Side-chain replacements in a nanobody against glycine cleavage system H protein 1

The target is glycine cleavage system H protein 1 from Pseudomonas aeruginosa.

Target sequence: MSKLRFTTDHEWLRQDDDGLLTVGITAYAQDALGDVVFVQLPELGEHAAGSEVAVLESVKAASNILMPLDGEVVAINDALPDAPELVNQDPLGEAWFFRFRPADAGAWEKLLDQAAYDRLLNANADA

Starting nanobody, numbered sequentially along the chain: QVQLVESGGGLVQAGGSLRLSCAASGSVVSIALVGWYRQAPGKQRELVAAIRSNGIALYADSVKGRFTISRDNAKNTVYLQMNSLKPGDTAVYYCNLRLRENGKSYSYWGQGTQVTVSS

Folding the sequences together gives this model.
Amino acid sequence: MSKLRFTTDHEWLRQDDDGLLTVGITAYAQDALGDVVFVQLPELGEHAAGSEVAVLESVKAASNILMPLDGEVVAINDALPDAPELVNQDPLGEAWFFRFRPADAGAWEKLLDQAAYDRLLNANADA
Amino acid sequence: QVQLVESGGGLVQAGGSLRLSCAASGSVVSIALVGWYRQAPGKQRELVAAIRSNGIALYADSVKGRFTISRDNAKNTVYLQMNSLKPGDTAVYYCNLRLRENGKSYSYWGQGTQVTVSS
């Protein structure tokens, strides 16, 4: 399955074959940030949902990446700190941030699907 | 492990120029970002200019065309050339070096240098 799910904080998640979830930021989020100058990735290990696990910095703003669900970070994308421009160039592909094992496999079902995320984006544009 | 020493700040009239320097010493490896930040009284610290690990310089919109960041790798020194200064550029300017080592990110800051632009 290549379908994505989303958070209200503009993160995308992709379910991998081994039960891990891959996390990045949406095209909307990278466009709002502008040119990314710095990426700090999470430490490996356990993180609570809502904790700040990564930092993005652009010439316009600093932003935090929040842990989407309770779980254990098991891998990070070592290419991102060396090439933060990937976040702008390929946010849904090469610029994945980290992979984690969710503590509750059922939590995936609570995430926004594409239609729900699109509605969130339309509501933000009207605000 | 890394020490940053800033210099070049001071008082200048609007329209004038200053050149800030930031000399780095210590074990400098795996640089992720070299940058200049500024903080005016009552405001949050903001990124002014940075050189990414790929060598590309980026600037805040408020300084584009007026400020130039550069780096002398032989001297481990970063510069900020500030031209056409405006009273709104008044702030403490900080040099920042971010690096990665053993899978961890580290951030080093200088003490800051005051820039004051009088009208």
């Amino acid at each position: 399955m290549s379908k994505l799910r989303f958070t209200t904080d503009h993160e995308w998640l992709r379910q991998d074959d081994d039960g891990l979830l891959t996390v990045g930021i949406t095209a909307y989020a990278q466009d709002a940030l502008g040119d990314v100058v710095f990426v700090q990735l999470p430490e490996l290990g356990e993180h609570a949902a809502g904790s700040e696990v990564a930092v993005l910095e652009s010439v316009k703003a600093a932003s935090n990446i929040l842990m989407p669900l309770d779980g254990e970070v098991v891998a990070i994308n070592d290419a991102l700190p060396d090439a933060p421009e990937l976040v702008n160039q390929d946010p849904l592909g090469e610029a994945w941030f980290f992979r984690f094992r969710p503590a509750d496999a059922g939590a995936w079902e609570k995430l926004l699907d594409q239609a729900a995320y699109d509605r969130l984006l339309n509501a933000n544009a009207d605000a | 492990q890394v020490q940053l020493v800033e210099s070049g700040g001071g008082l200048v009239q609007a329209g004038g120029s200053l050149r800030l320097s930031c000399a780095a010493s210590g074990s400098v490896v795996s640089i992720a970002l070299v940058g200049w930040y500024r903080q005016a009284p009552g405001k949050q610290r903001e990124l002014v200019a940075a050189i990414r690990s790929n060598g590309i310089a980026l600037y805040a919109d408020s300084v584009k065309g007026r400020f130039t960041i550069s780096r002398d790798n032989a001297k481990n020194t970063v510069y900020l050339q500030m031209n056409s200064l405006k009273p709104g550029d008044t702030a403490v300017y900080y040099c920042n070096l971010r690096l990665r080592e053993n899978g961890k990110s580290y951030s080093y800051w200088g003490q800051g240098t005051q820039v004051t632009v009088s009208s």

Every structure and every statement about binding below comes from computation, not measurement.

Mutant 1. S53D replaces a CDR2 serine that hydrogen-bonds to the backbone of target D82, in a helix. Predicted binding is weaker, and the starting design remains the current lead. No reliable binding pose emerges, possibly because the new carboxylate is repelled by the acidic D82.

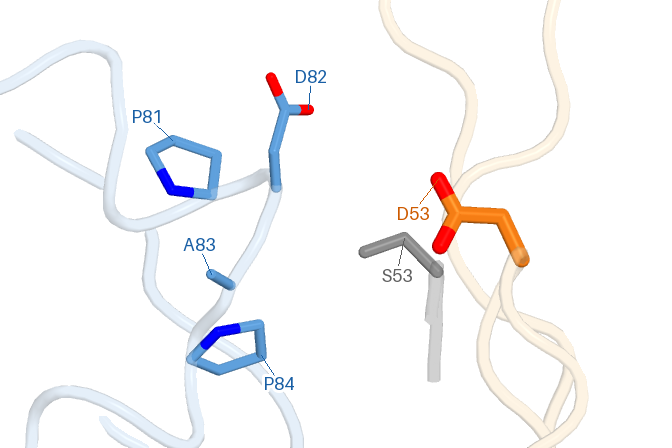
S53D laid onto the earlier design's pose near target P81, D82 and P84, with the old side chain in gray, the new one in orange and target residues in blue. Here and below, any dashes link polar atoms that lie close in one sampled model; the text counts only contacts that most of the models share.

Mutant 2. A32W replaces a CDR1 alanine that only grazes target F38 and P81. The mutant underperforms in silico and is set aside. It cannot be placed on the target with confidence, which suggests too little room for an indole ring.

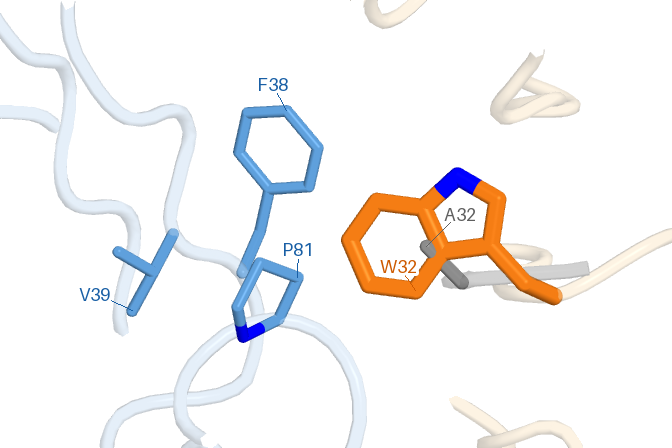
A32W beside target F38, V39 and P81.

Mutant 3. L33N+S105V alters a CDR1 leucine resting on the target strand residues V37 and F38, and a CDR3 serine lying against target Q40. Predicted binding is essentially unchanged, and neither replacement is kept. N33 gives up V37, retains F38 and hydrogen-bonds to the target's P81 backbone, while V105 moves from Q40 to P81. These gains and losses may offset each other.

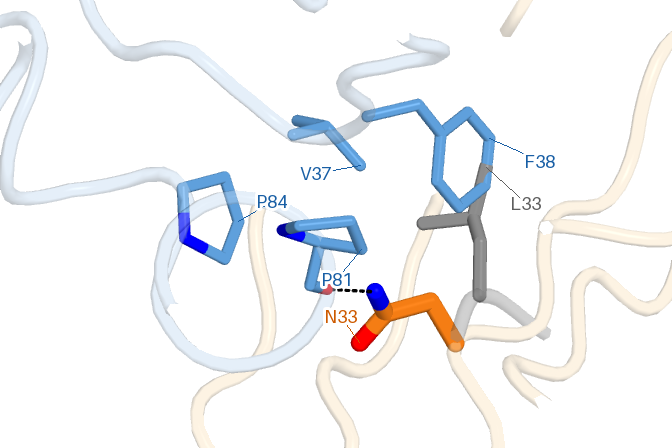
L33N among target V37, F38, P81 and P84.

Mutant 4. S105Y replaces the same CDR3 serine next to target Q40. Predicted binding is much stronger, and this mutant becomes the current lead. Y105 lies against target F38 and Q40 and hydrogen-bonds to the backbone of target L41. Binder S53 gains a hydrogen bond to the target's P81 backbone, while binder R100 loses its salt bridge to target D82. Tyrosine probably fits because its ring covers the strand while its hydroxyl reaches main-chain atoms.

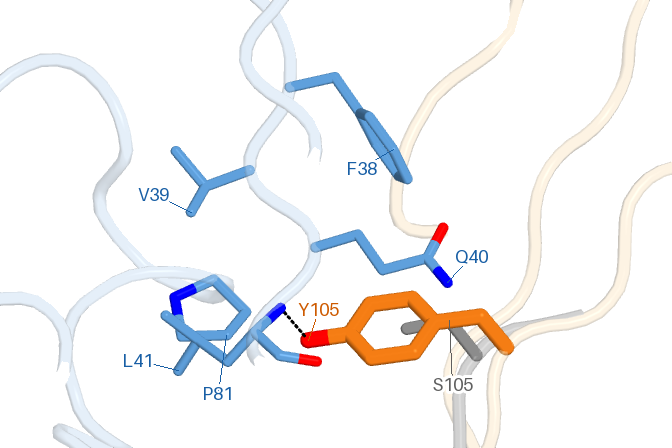
S105Y with target F38, Q40 and L41.

Mutant 5. A32V enlarges the CDR1 alanine, which in the current lead sits against target F38. The replacement is predicted to improve binding and is carried forward with S105Y. V32 still touches F38, and the new contacts arise elsewhere: binder A50 meets target V37, binder S53 settles against target D82, and Y105 adds a hydrogen bond to the target's V39 backbone. A modest increase in bulk may seat the nanobody more snugly where tryptophan seems too large.

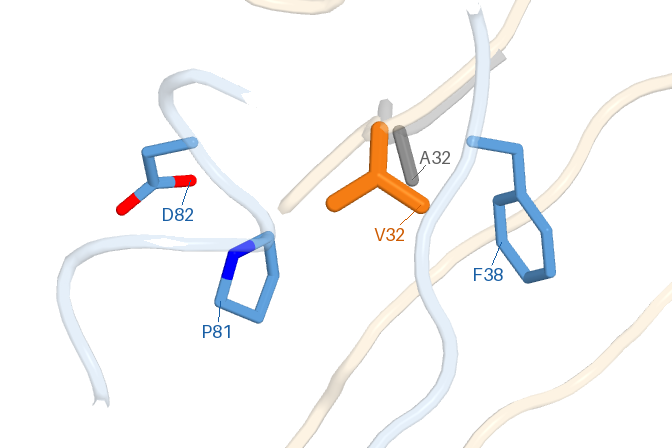
A32V near target F38, P81 and D82.

Mutant 6. L58F+R98N changes a CDR2 leucine touching target D35 and V37, and a CDR3 arginine that lies on target F38 and forms a salt bridge with target E57. Predicted binding is far weaker, so the current lead stands. No dependable pose is found. Asparagine lacks the charge and reach for that salt bridge, a plausible cause, but this mutant cannot separate the two replacements.

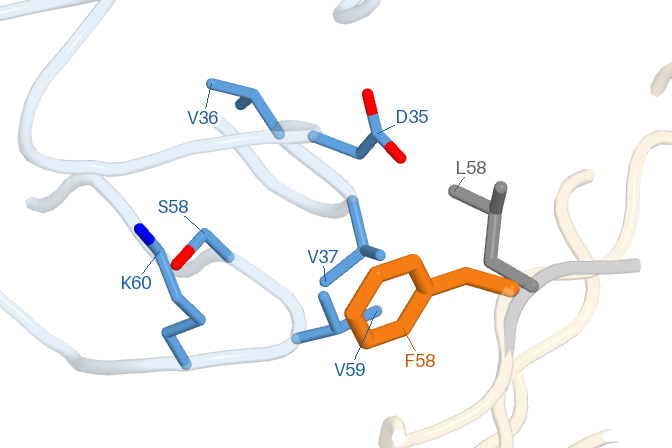
L58F laid onto the earlier design's pose, near target D35, V37 and V59.

Mutant 7. L58F alone replaces the leucine against target D35 and V37. It is predicted to impair binding and is dropped. F58 keeps these partners and adds target V59, but binder L47 and A50 lose target V37, and binder R52 loses its hydrogen bond to the target's V36 backbone. The larger ring may push its neighbors off the surface. The decline is smaller than in mutant 6, suggesting that R98N adds to the loss there.

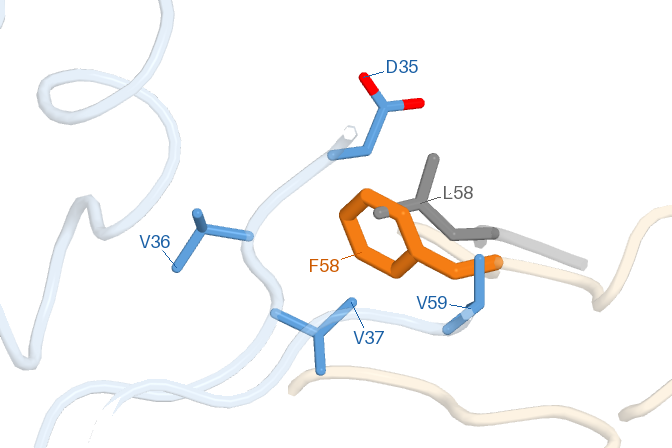
L58F with target D35, V37 and V59.

Mutant 8. Y105T replaces the tyrosine that covers target F38 and Q40 and hydrogen-bonds to the target backbone at V39 and L41. The current lead outperforms this mutant in silico and is retained. T105 touches only F38, while binder A50 loses target V37 and binder S53 loses target P81 and D82. Threonine has a hydroxyl, but apparently on too short a side chain to reach the same backbone.

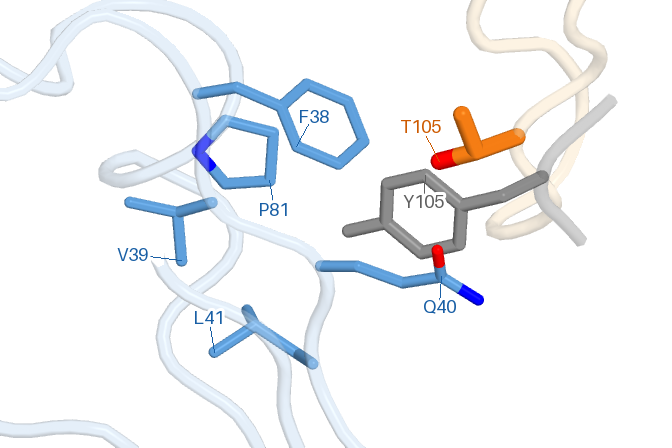
Y105T beside target F38, V39, Q40 and L41.

Mutant 9. Y105H puts a smaller aromatic ring in place of that tyrosine, with its contacts from target F38 to L41. Predicted binding weakens, and Y105 stays. H105 preserves the packing against F38 and Q40 but not the backbone hydrogen bonds, and binder S53 loses its bond to target P81. Ring packing alone therefore seems insufficient to match tyrosine.

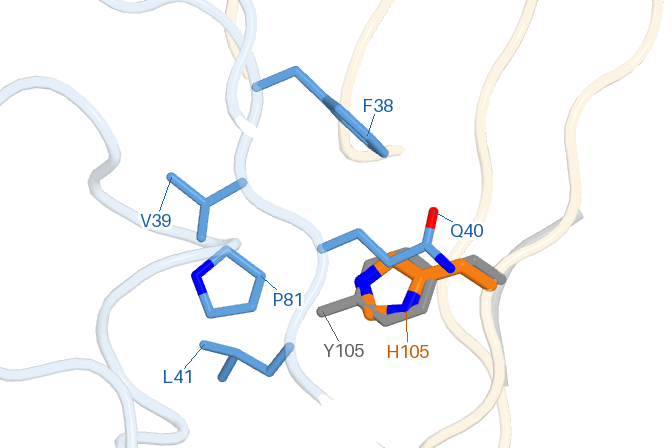
Y105H with target F38, V39, Q40 and L41.

Mutant 10. K104R+Y105L replaces a CDR3 lysine that forms a salt bridge with E43 in a target loop, along with the adjacent tyrosine on target F38 to L41. The pair is predicted to impair binding severely and is discarded. R104 has no stable partner despite keeping the positive charge, and L105 retains only F38. Binder L58 gains target V59, but binder V32 and L33 lose F38 and binder A50 loses target V37. A loosened hold on the strand is a likely cause, though each replacement's share is unresolved here.

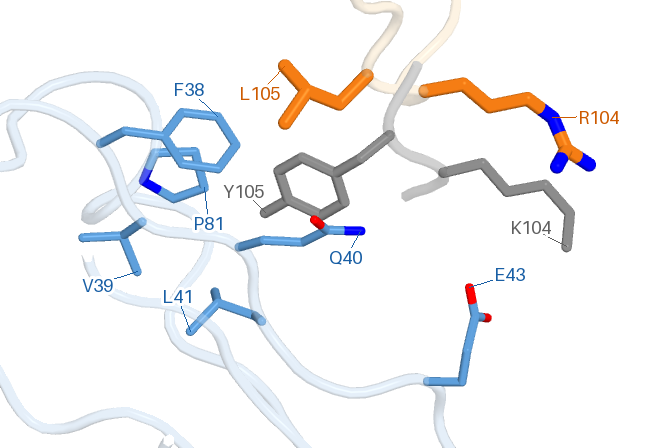
K104R+Y105L near target F38, Q40, L41 and E43.

Mutant 11. N54Q lengthens a CDR2 asparagine that hydrogen-bonds to E85 on the target helix. Predicted binding stays about level, and the current lead is unchanged. Q54 keeps the E85 bond and adds another to the target's D82 backbone, while binder L58 gains target V59. The contacts do not explain why these additions bring no clear benefit.

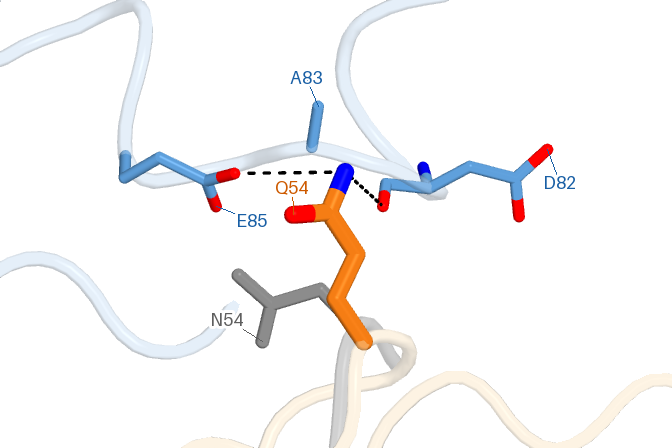
N54Q beside target D82, A83 and E85.

Mutant 12. L33F+R52L replaces the CDR1 leucine on target V37 and F38, and a CDR2 arginine that hydrogen-bonds to the target's V36 backbone and lies against target V37, P84 and E85. This mutant outperforms the current lead in silico and takes its place. F33 keeps V37 and F38, L52 keeps V37 and E85, and binder V32 gains target P81. The V36 bond and P84 contact disappear, as do the contacts of binder Y37 with target E57, binder L47 with target V37 and binder S53 with target P81. Better nonpolar coverage of target V37 and F38 may outweigh these losses, but neither replacement can be credited individually.

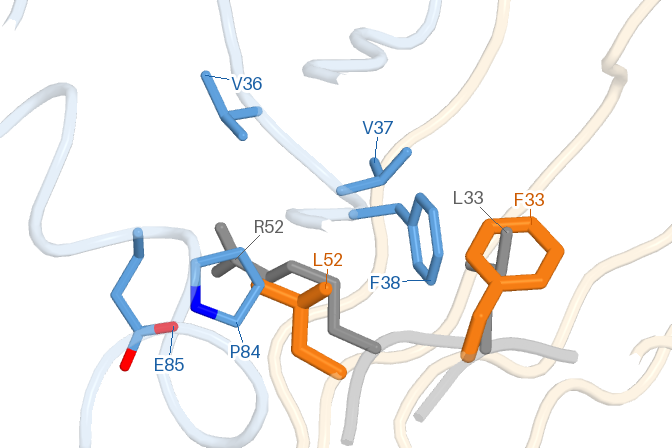
L33F+R52L among target V37, F38, P84 and E85.

Mutant 13. S53T adds a methyl group to the CDR2 serine, now only in marginal contact with target D82. It makes no appreciable difference to predicted binding and is not adopted. T53 is equally peripheral, so the position appears to accept a small neutral side chain, in contrast to the earlier aspartate.

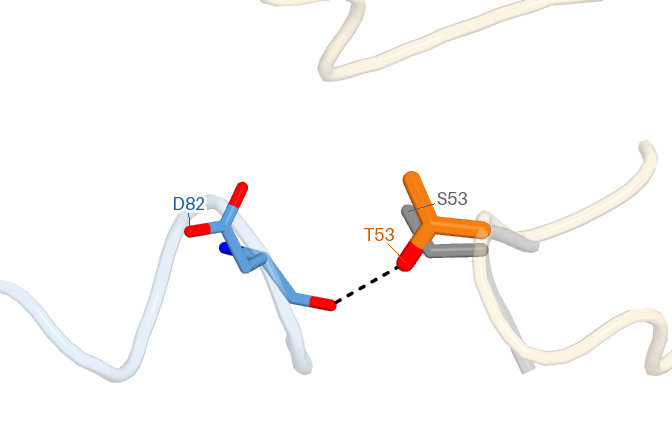
S53T next to target D82.

Mutant 14. L52I exchanges the CDR2 leucine on target V37 and E85 for its isomer. Predicted binding is weaker, and leucine is retained. I52 keeps V37 but trades E85 for target P84, while binder S53 regains its hydrogen bond to target P81 and its packing against target D82. Branching nearer the backbone may fit less well between strand and helix, although the contacts offer no clear explanation.

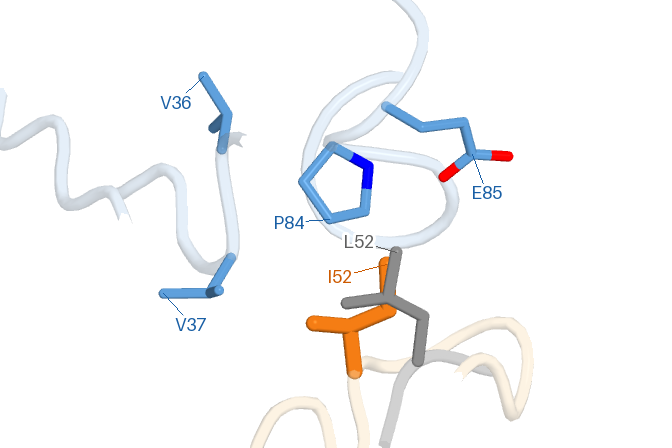
L52I with target V37, P84 and E85.

Mutant 15. Y105L alone replaces the tyrosine, which in the current lead covers target F38 and Q40 and hydrogen-bonds to the target's L41 backbone. The mutant underperforms by a wide margin in silico and is not kept. L105 touches only F38, and binder V32 loses both F38 and target P81. Binder L52 shifts from target E85 to P84, and binder L47 regains target V37. A nonpolar side chain alone seems unable to anchor this site, so Y105L could account for much of the decline in mutant 10.

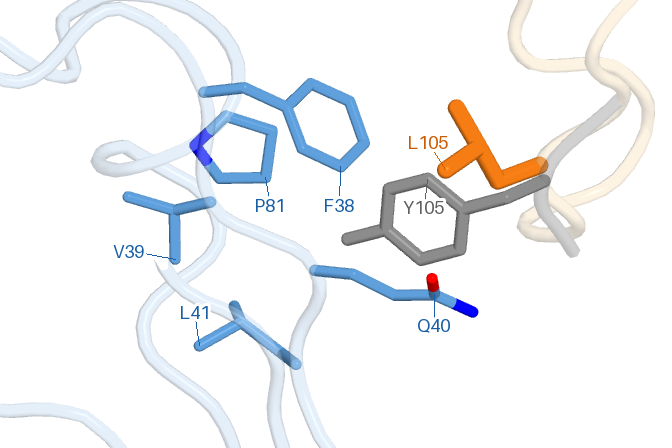
Y105L beside target F38, Q40 and L41.

Mutant 16. N54H+Y105H changes the asparagine bonded to target E85 and the tyrosine on target F38, Q40 and L41. Predicted binding falls sharply, leaving the current lead in place. H54 abandons E85, instead hydrogen-bonding to the target's D82 backbone and touching target A83. H105 keeps F38 and Q40 but loses L41, while binder L47 and L52 gain target V37 and P84, respectively. The drop exceeds that in mutant 9, hinting that the E85 bond matters, but the leads differ and N54H is not tested alone.

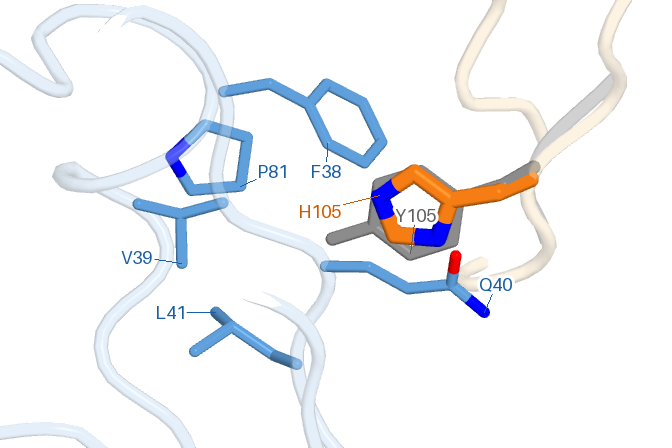
Y105H near target F38, Q40 and L41.

The best design overall is mutant 12, which carries A32V+L33F+R52L+S105Y. Its interface is modelled with confidence, and its predicted binding is much stronger than that of the starting nanobody.

Final sequence: QVQLVESGGGLVQAGGSLRLSCAASGSVVSIVFVGWYRQAPGKQRELVAAILSNGIALYADSVKGRFTISRDNAKNTVYLQMNSLKPGDTAVYYCNLRLRENGKYYSYWGQGTQVTVSS

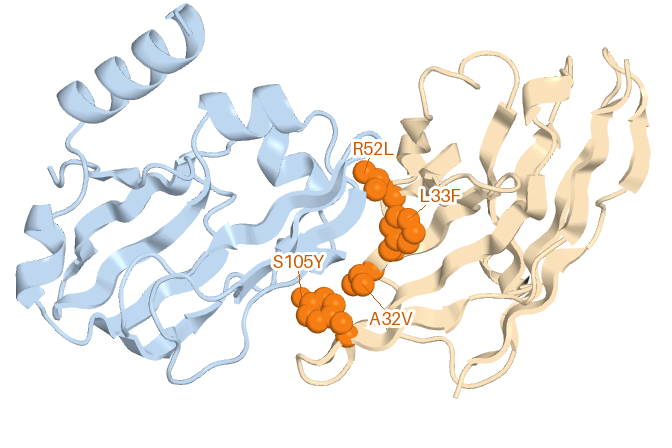
The final complex, with the target in pale blue, the binder in pale orange and side chains that differ from the start as orange spheres.

The predictions favor a binder that covers the target strand from V37 to Q40. The clearest preference is for tyrosine at binder position 105, lying on target F38 and Q40 and hydrogen-bonding to the L41 backbone. Nonpolar binder side chains complete the patch: a medium-sized V32 against target F38 and P81, F33 and L52 (favored as a pair) with A50 over target V37, and L58 against target D35 and V37.

Around this patch, the favored design pairs polar binder residues with the target's acidic side chains: R98 with E57, R100 with D78, K104 with E43 and N54 with E85. None of these pairings is removed in isolation, so their individual value is uncertain. An amide of either length is tolerated at binder position 54, and serine or threonine at 53.

In the binder, the predictions argue against threonine, histidine or leucine in place of Y105, excess bulk such as W32 or F58, isoleucine in place of L52, and aspartate at 53 beside target D82.